Client: The target is cytokinin riboside 5'-monophosphate phosphoribohydrolase from Lactobacillaceae.

Target sequence: MIKKLAVYLGASSNAKSQYKKNAVQVGQWMVDNNLELVYGGSEVGLMKVLSDTILNNGGKVYGIITNQLNDRGVTNNHLTDLKIVDTMDERKLEMMNEADSMMAIPGGIGTLEEISQAISWITLGDNPKPVAFYNYDGFYDSLHDQILHMHHEGFLEQRYVDAICFSENLDEILDFMNSYKAPVRRDF

Starting binder: RRSSSSSEDEKEDEQFLKYLIKLYAKENGISEDDLKNNEEFIAFLKEYMPDDDEFLKRAIRRLRRQ

The predicted pose of the binder on its target:
């Protein structure tokens, strides 16, 4: 049973209103399933909405933020715990190390970068933990299609395709994460 | 492709309004009860959710009935 879920999400304050409502739903779903949040540690955009929702409902939130962002005053100082690191690369690594699983909800290019690193490390045998996309309202349909195209063209083996969950249903994602077996790497 | 109903939309909007009530009350140092019929709070809702007319309609009705 996973306990700590890293959530990658967008920092934009200009996200359409549906994504703000979605972040509240994700936060409540995490609390209802006794999932603790690992996230980027800031109080901006959807990160604030998600972390507030969990904290307001008695859940635990662990933030990992860089010195630069902390110095800008965007840090959420009301978290269950906060870890400060020097670089964005260290932030991404520490989020993966702290969490039992990683999930992207709708977001921008930074969200895509973060989840793509976690996926890339699955293919290298360096990430034994599950990765999922919460495909809210089909947000990740095009990315899912691109992953399948990589497989079709011979750039991604089926076992790695199967290791990445795309679902519009959070409970399906949780079931995937709780039953996950890391693929065996044999490519060399 | 997500299936939704009017009842599910109402639950989502109620959940989100609860979040916004708590957020606004905390940031402005006022009681959640003081947000009933509070025109400044209603203006905040319109600015925060400018593209969700159904949410605004439901939220404003609920706040003004109190």

Consultant: All structures and outcomes here are computed predictions, not experimental measurements.

Client: For the first round, tell me whether Q15F with Y19K affects binding.

Consultant: It seems to: predicted binding weakens sharply, so the starting design stays. Both changes sit in the binder's first helix. F15 keeps glutamine's contacts with target V24 and Q28. Y19 lies against target V24, V49 and D52 and hydrogen-bonds to D52; lysine retains only V24, bonding to target Q28 and N57 instead. Losing the ring's broad contact may be costly, but the changes can't be judged separately.

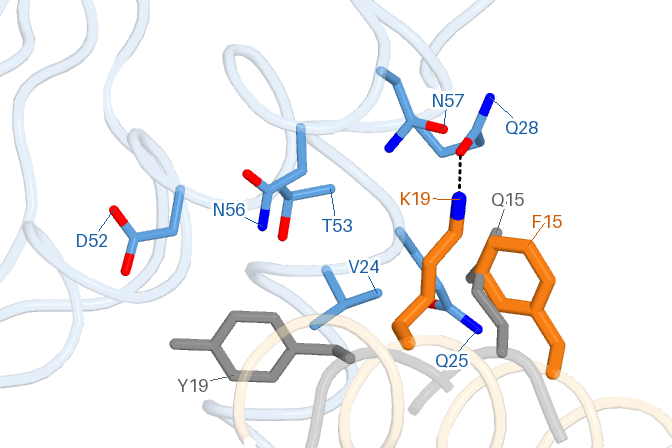
Y19K and Q15F near target V24, Q28, D52 and N57, with old side chains gray, new ones orange and target residues blue. Dashes in these pictures mark polar contacts in a single prediction; the text follows the consensus of the predictions, so the two can differ.

Client: What verdict would you give Q15I with F16H?

Consultant: Unfavourable; computed binding drops steeply. I15 touches target Q28 but loses V24. H16 meets the same target residues as phenylalanine: K20, K21 and V24. A polar ring may suit valine and the lysines' hydrocarbon stems poorly, though either change could be responsible.

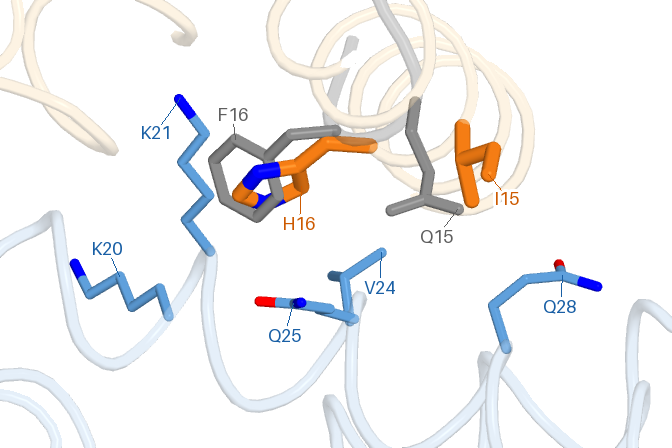
F16H and Q15I beside target K20, K21, V24 and Q28.

Client: Would E12Q with Y19H be preferred over the best design so far?

Consultant: No, the starting design is predicted to bind better. In the first helix, E12 rests against target Q25, while glutamine hydrogen-bonds to it and touches target K21. H19 contacts target V24 and T53 but gives up V49 and D52, a loss that may outweigh the new contacts.

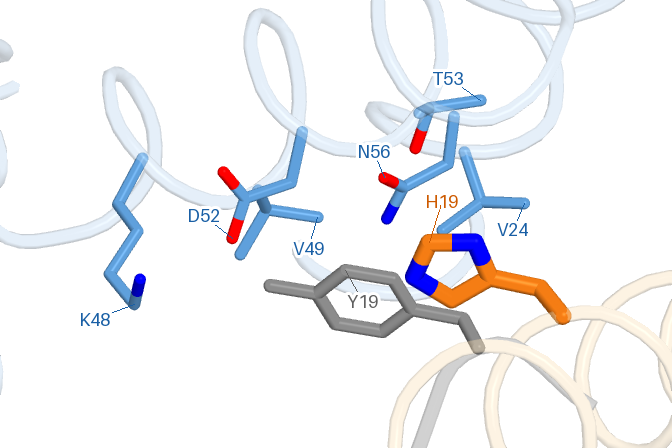
Y19H with target V24, V49, D52 and T53.

Client: What would you expect from Y19R alone?

Consultant: Expect much weaker binding, likely. The variant has no reliably predicted placement on the target, so its contacts are unknown. A flexible, charged arginine is plausibly a poor substitute for a ring lying against target V24 and V49.

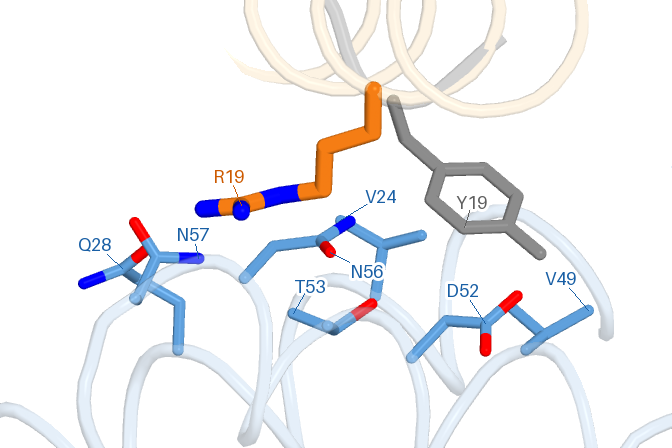
Y19R laid onto the earlier design's pose, near target V24, V49 and D52.

Client: Tell me whether Y19S makes a difference.

Consultant: It seems to: modelled binding weakens. Serine still touches target V24 but loses V49 and D52. It has a hydroxyl, as tyrosine does, but presumably lacks the reach and surface to cover this patch.

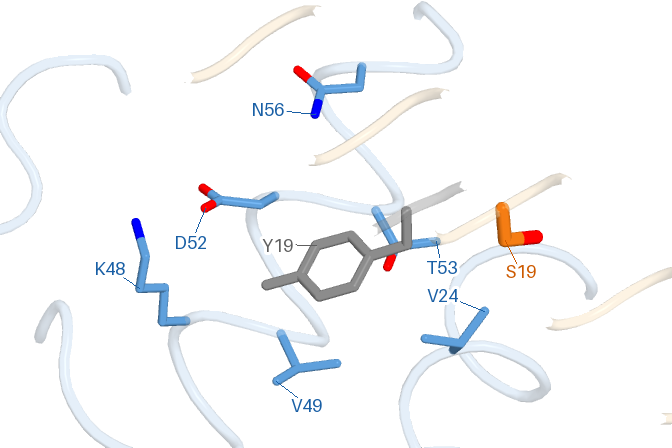
Y19S facing target V24, V49 and D52.

Client: What is your verdict on R1K with Y19M?

Consultant: Unfavourable; predicted binding goes down. At the binder's tip, R1 forms salt bridges with target D141 and E168, whereas lysine finds no lasting partner. M19 meets target V24 and T53, missing V49 and D52. Hydrophobicity alone may not replace tyrosine, although the lost salt bridges confound that reading.

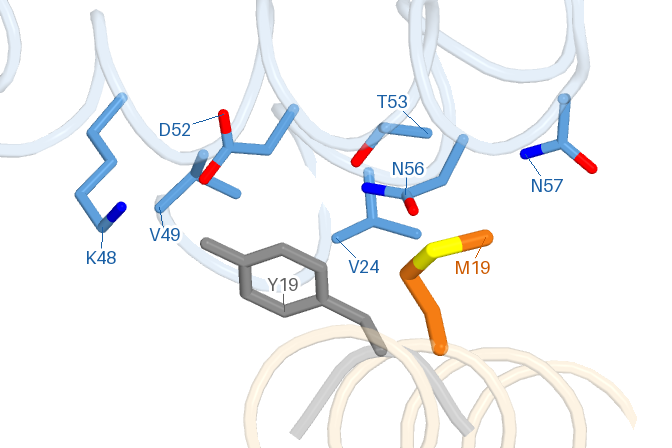
Y19M among target V24, V49, D52 and T53.

Client: Would R2Y with M49L beat the best design so far?

Consultant: No; neither design is predicted to bind better. Both changes are in loops. R2 only grazes target E168, and tyrosine makes no stable contact. L49 keeps methionine's contact with target S17 but loses K21. Binder D52's salt bridge to target K21 also goes, with no evident net cost.

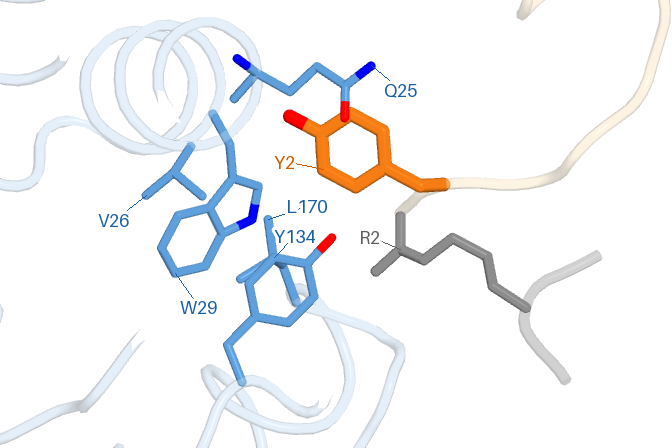
R2Y, with the old binder laid onto the new pose, near target Q25, W29 and Y134.

Client: What should I expect from L23S?

Consultant: Expect roughly unchanged binding. Leucine and serine alike just brush target K48 and D52 from the first helix, so there is little to lose. Binder Y19's hydrogen bond to target D52 disappears too, suggesting that this bond is not tyrosine's main contribution.

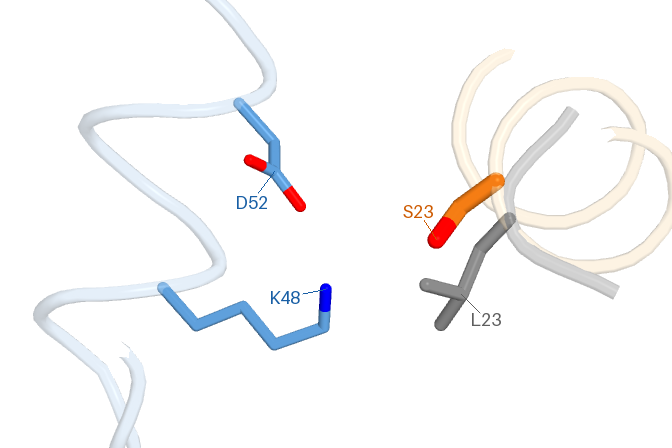
L23S near target K48 and D52.

Client: Tell me whether D51T affects binding.

Consultant: It seems to: binding is predicted to weaken. From a binder loop, D51 hydrogen-bonds to both the backbone and side chain of target S17. Threonine holds no steady contact, and binder Y48's backbone hydrogen bond to target K20 is also lost. The carboxylate probably anchors this stretch in a way a hydroxyl cannot.

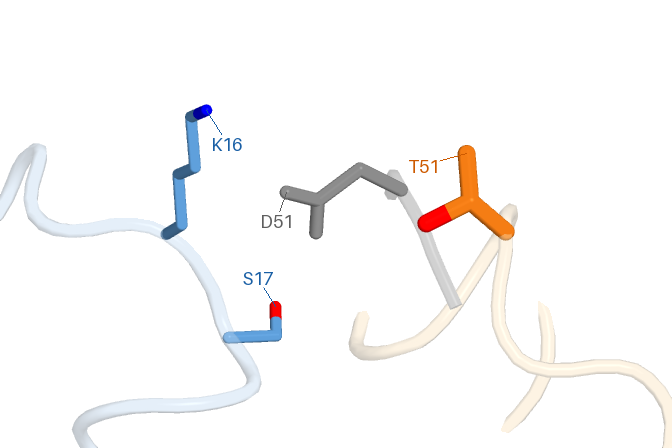
D51T beside target K16 and S17.

Client: How would you judge E12D?

Consultant: Neutral; computed binding is flat. The shorter acid trades packing against target Q25 for a hydrogen bond to it. With the charge preserved, that looks like an even exchange.

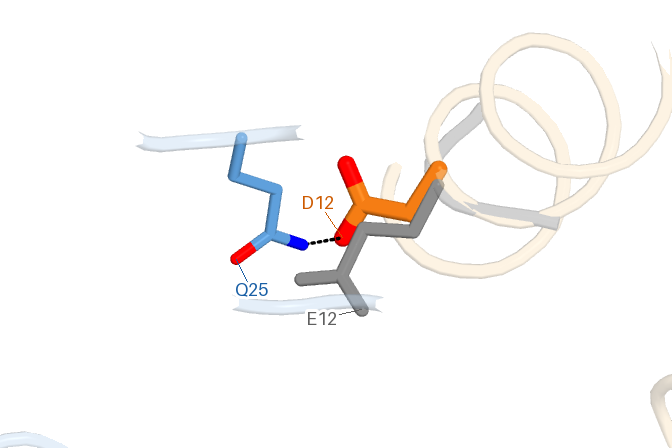
E12D next to target Q25.

Client: Would M49L alone be preferred over the best design so far?

Consultant: No; predicted binding is about level, so the starting design stays. Leucine again keeps target S17 and lets go of K21. Binder Q15 loses target V24, and binder Y19 its hydrogen bond to target D52, yet the interface appears to tolerate this hydrophobic swap.

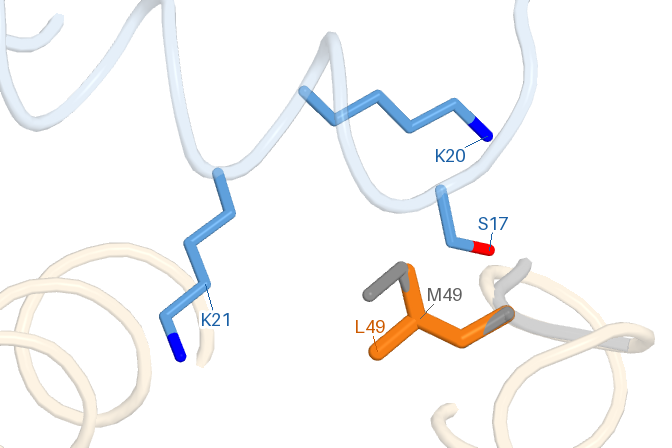
M49L with target S17, K20 and K21.

Client: What would you expect from Y19R together with Y48M?

Consultant: Expect far weaker binding, likely. Y48, in the binder's third helix, normally leans on target K20 and makes a backbone hydrogen bond with it. No trustworthy arrangement emerges for the variant. Since Y19R alone behaves similarly, this says little about Y48M.

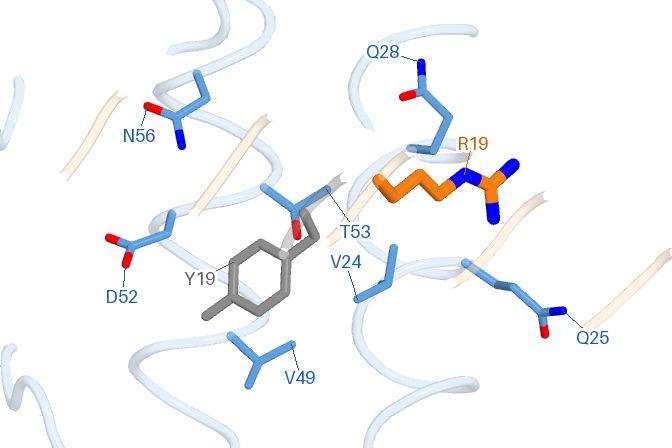
Y19R near target V24, Q28, V49 and D52.

Client: Tell me whether K22P with L23Y alters binding.

Consultant: It seems to: predicted binding falls. Y23 settles against target K48, which leucine only skims, but P22 loses lysine's contact with target N56, and binder Y19 parts from target D52. Proline lacks the backbone NH a helix relies on and may distort the first helix, though its effect isn't isolated here.

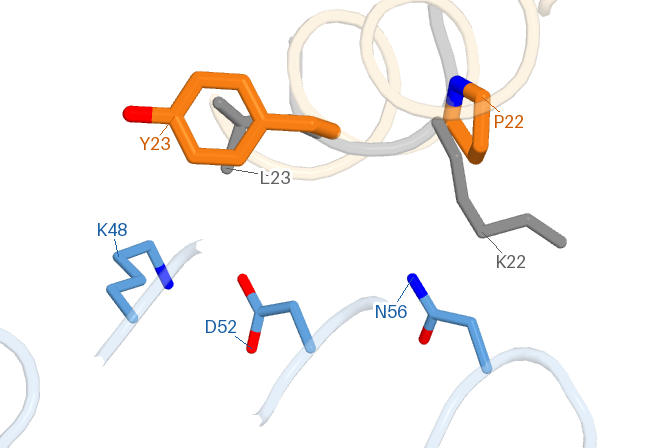
L23Y and K22P beside target K48, D52 and N56.

Client: What verdict does E27P get?

Consultant: Unfavourable; modelled binding goes down. E27 forms a salt bridge with target K48, while proline makes no lasting contact. The cost could come from the missing charge pair, strain in the first helix, or both.

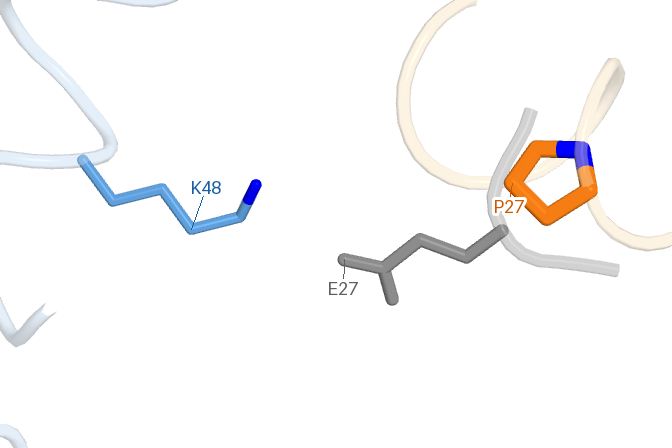
E27P near target K48.

Client: Would Q15Y be preferred over the best design so far?

Consultant: No, the starting design is expected to bind better. Tyrosine keeps target Q28 and loses V24. That same contact disappears harmlessly with M49L, so the contacts don't really explain this result.

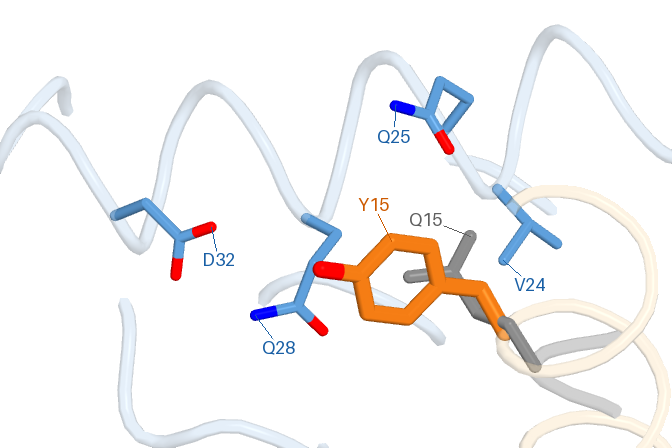
Q15Y with target V24, Q25, Q28 and D32.

Client: What would you expect if E12I were applied?

Consultant: Expect stronger binding, probably; this becomes the best design so far. Isoleucine keeps the contact with target Q25 and adds K21. With aspartate making no difference here, the likely advantage is a nonpolar surface against those side chains' carbon stems. Binder R1 also gains contact with target D137 and G138.

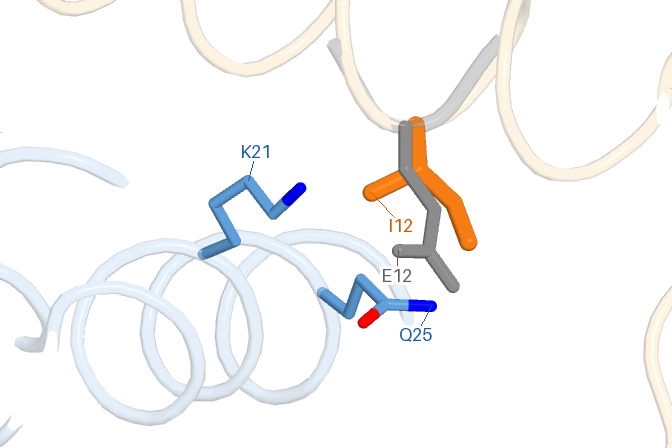
E12I beside target K21 and Q25.

Client: With E12I carried forward, tell me whether R1N and D52K affect binding.

Consultant: They seem to: predicted binding weakens greatly, and neither is kept. N1 loses all of arginine's contacts, including the salt bridges to target D141 and E168. Binder D52 pairs with target K21, and lysine replaces that attraction with neighbouring positive charges. Repulsion is a plausible cause, but this round can't apportion the damage.

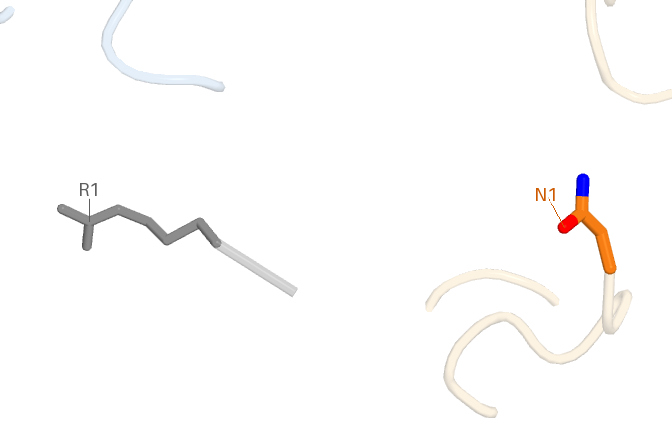
R1N, with the old binder laid onto the new pose and no target residue close enough to draw.

Client: What verdict would you give F16M with K22Q, added to the E12I design?

Consultant: Favourable; predicted binding goes up, and both are kept. M16 touches target K20, K21 and V24 as phenylalanine does, perhaps fitting more closely because it is flexible. Q22 preserves the contact with target N56 and adds a hydrogen bond to it. Binder K18 also gains a hydrogen bond to target N57, and binder M49 reaches target K20, while binder R1 leaves target D137 and G138. Neither change can take the credit alone.

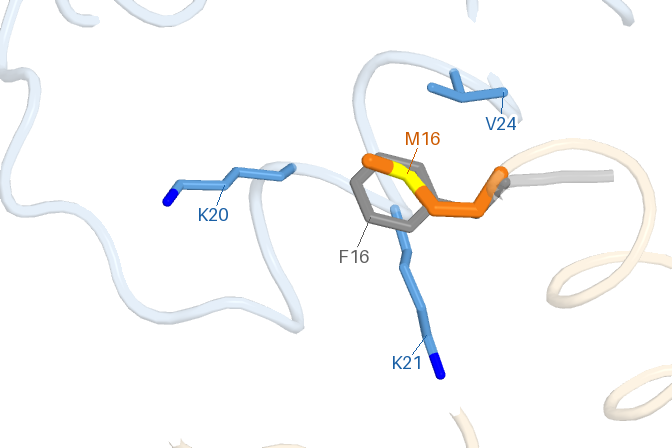
F16M among target K20, K21 and V24.

Client: Which design is best overall?

Consultant: The one carrying E12I, F16M and K22Q. It is predicted to bind far better than the start, and its interface is modelled with confidence.

Final sequence: RRSSSSSEDEKIDEQMLKYLIQLYAKENGISEDDLKNNEEFIAFLKEYMPDDDEFLKRAIRRLRRQ

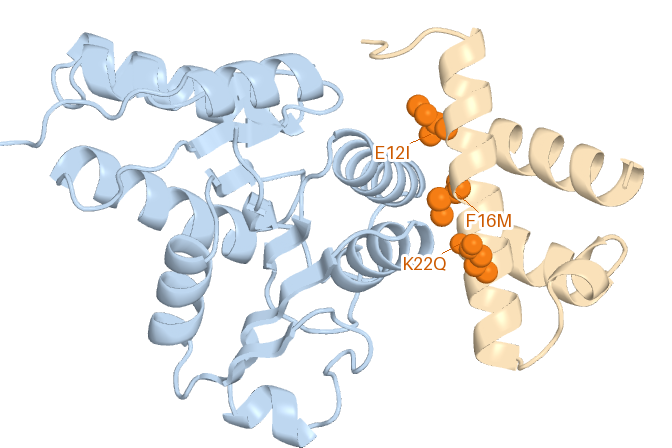
The whole final complex, with the target pale blue, the binder pale orange and the side chains of E12I, F16M and K22Q as orange spheres.

Client: So what does this target want from a binder?

Consultant: The predictions favour a first helix that lays nonpolar surface over target V24, V49 and the stems of K20, K21 and Q25. On the binder, that means isoleucine at 12, a hydrophobic residue such as methionine at 16, and tyrosine at 19. Every variant lacking that tyrosine fares worse, and its packing appears to matter more than its hydrogen bond.

Around that core, they favour matched polar partners. Binder D51 holds target S17, binder D13 and D52 offer negative charge to target K21, and binder K18 and Q22 hydrogen-bond to target N57 and N56, respectively. Binder Y48 and M49 cover target K20, and glutamine remains the preferred residue at binder position 15, against target Q28. There is some latitude at binder positions 2, 23 and 49.

They argue against a small or positively charged residue at binder position 19, tyrosine at 15, threonine at 51 and proline in the first helix. Histidine at 16 and lysine at 52 also look unwise, though that evidence comes only from paired changes.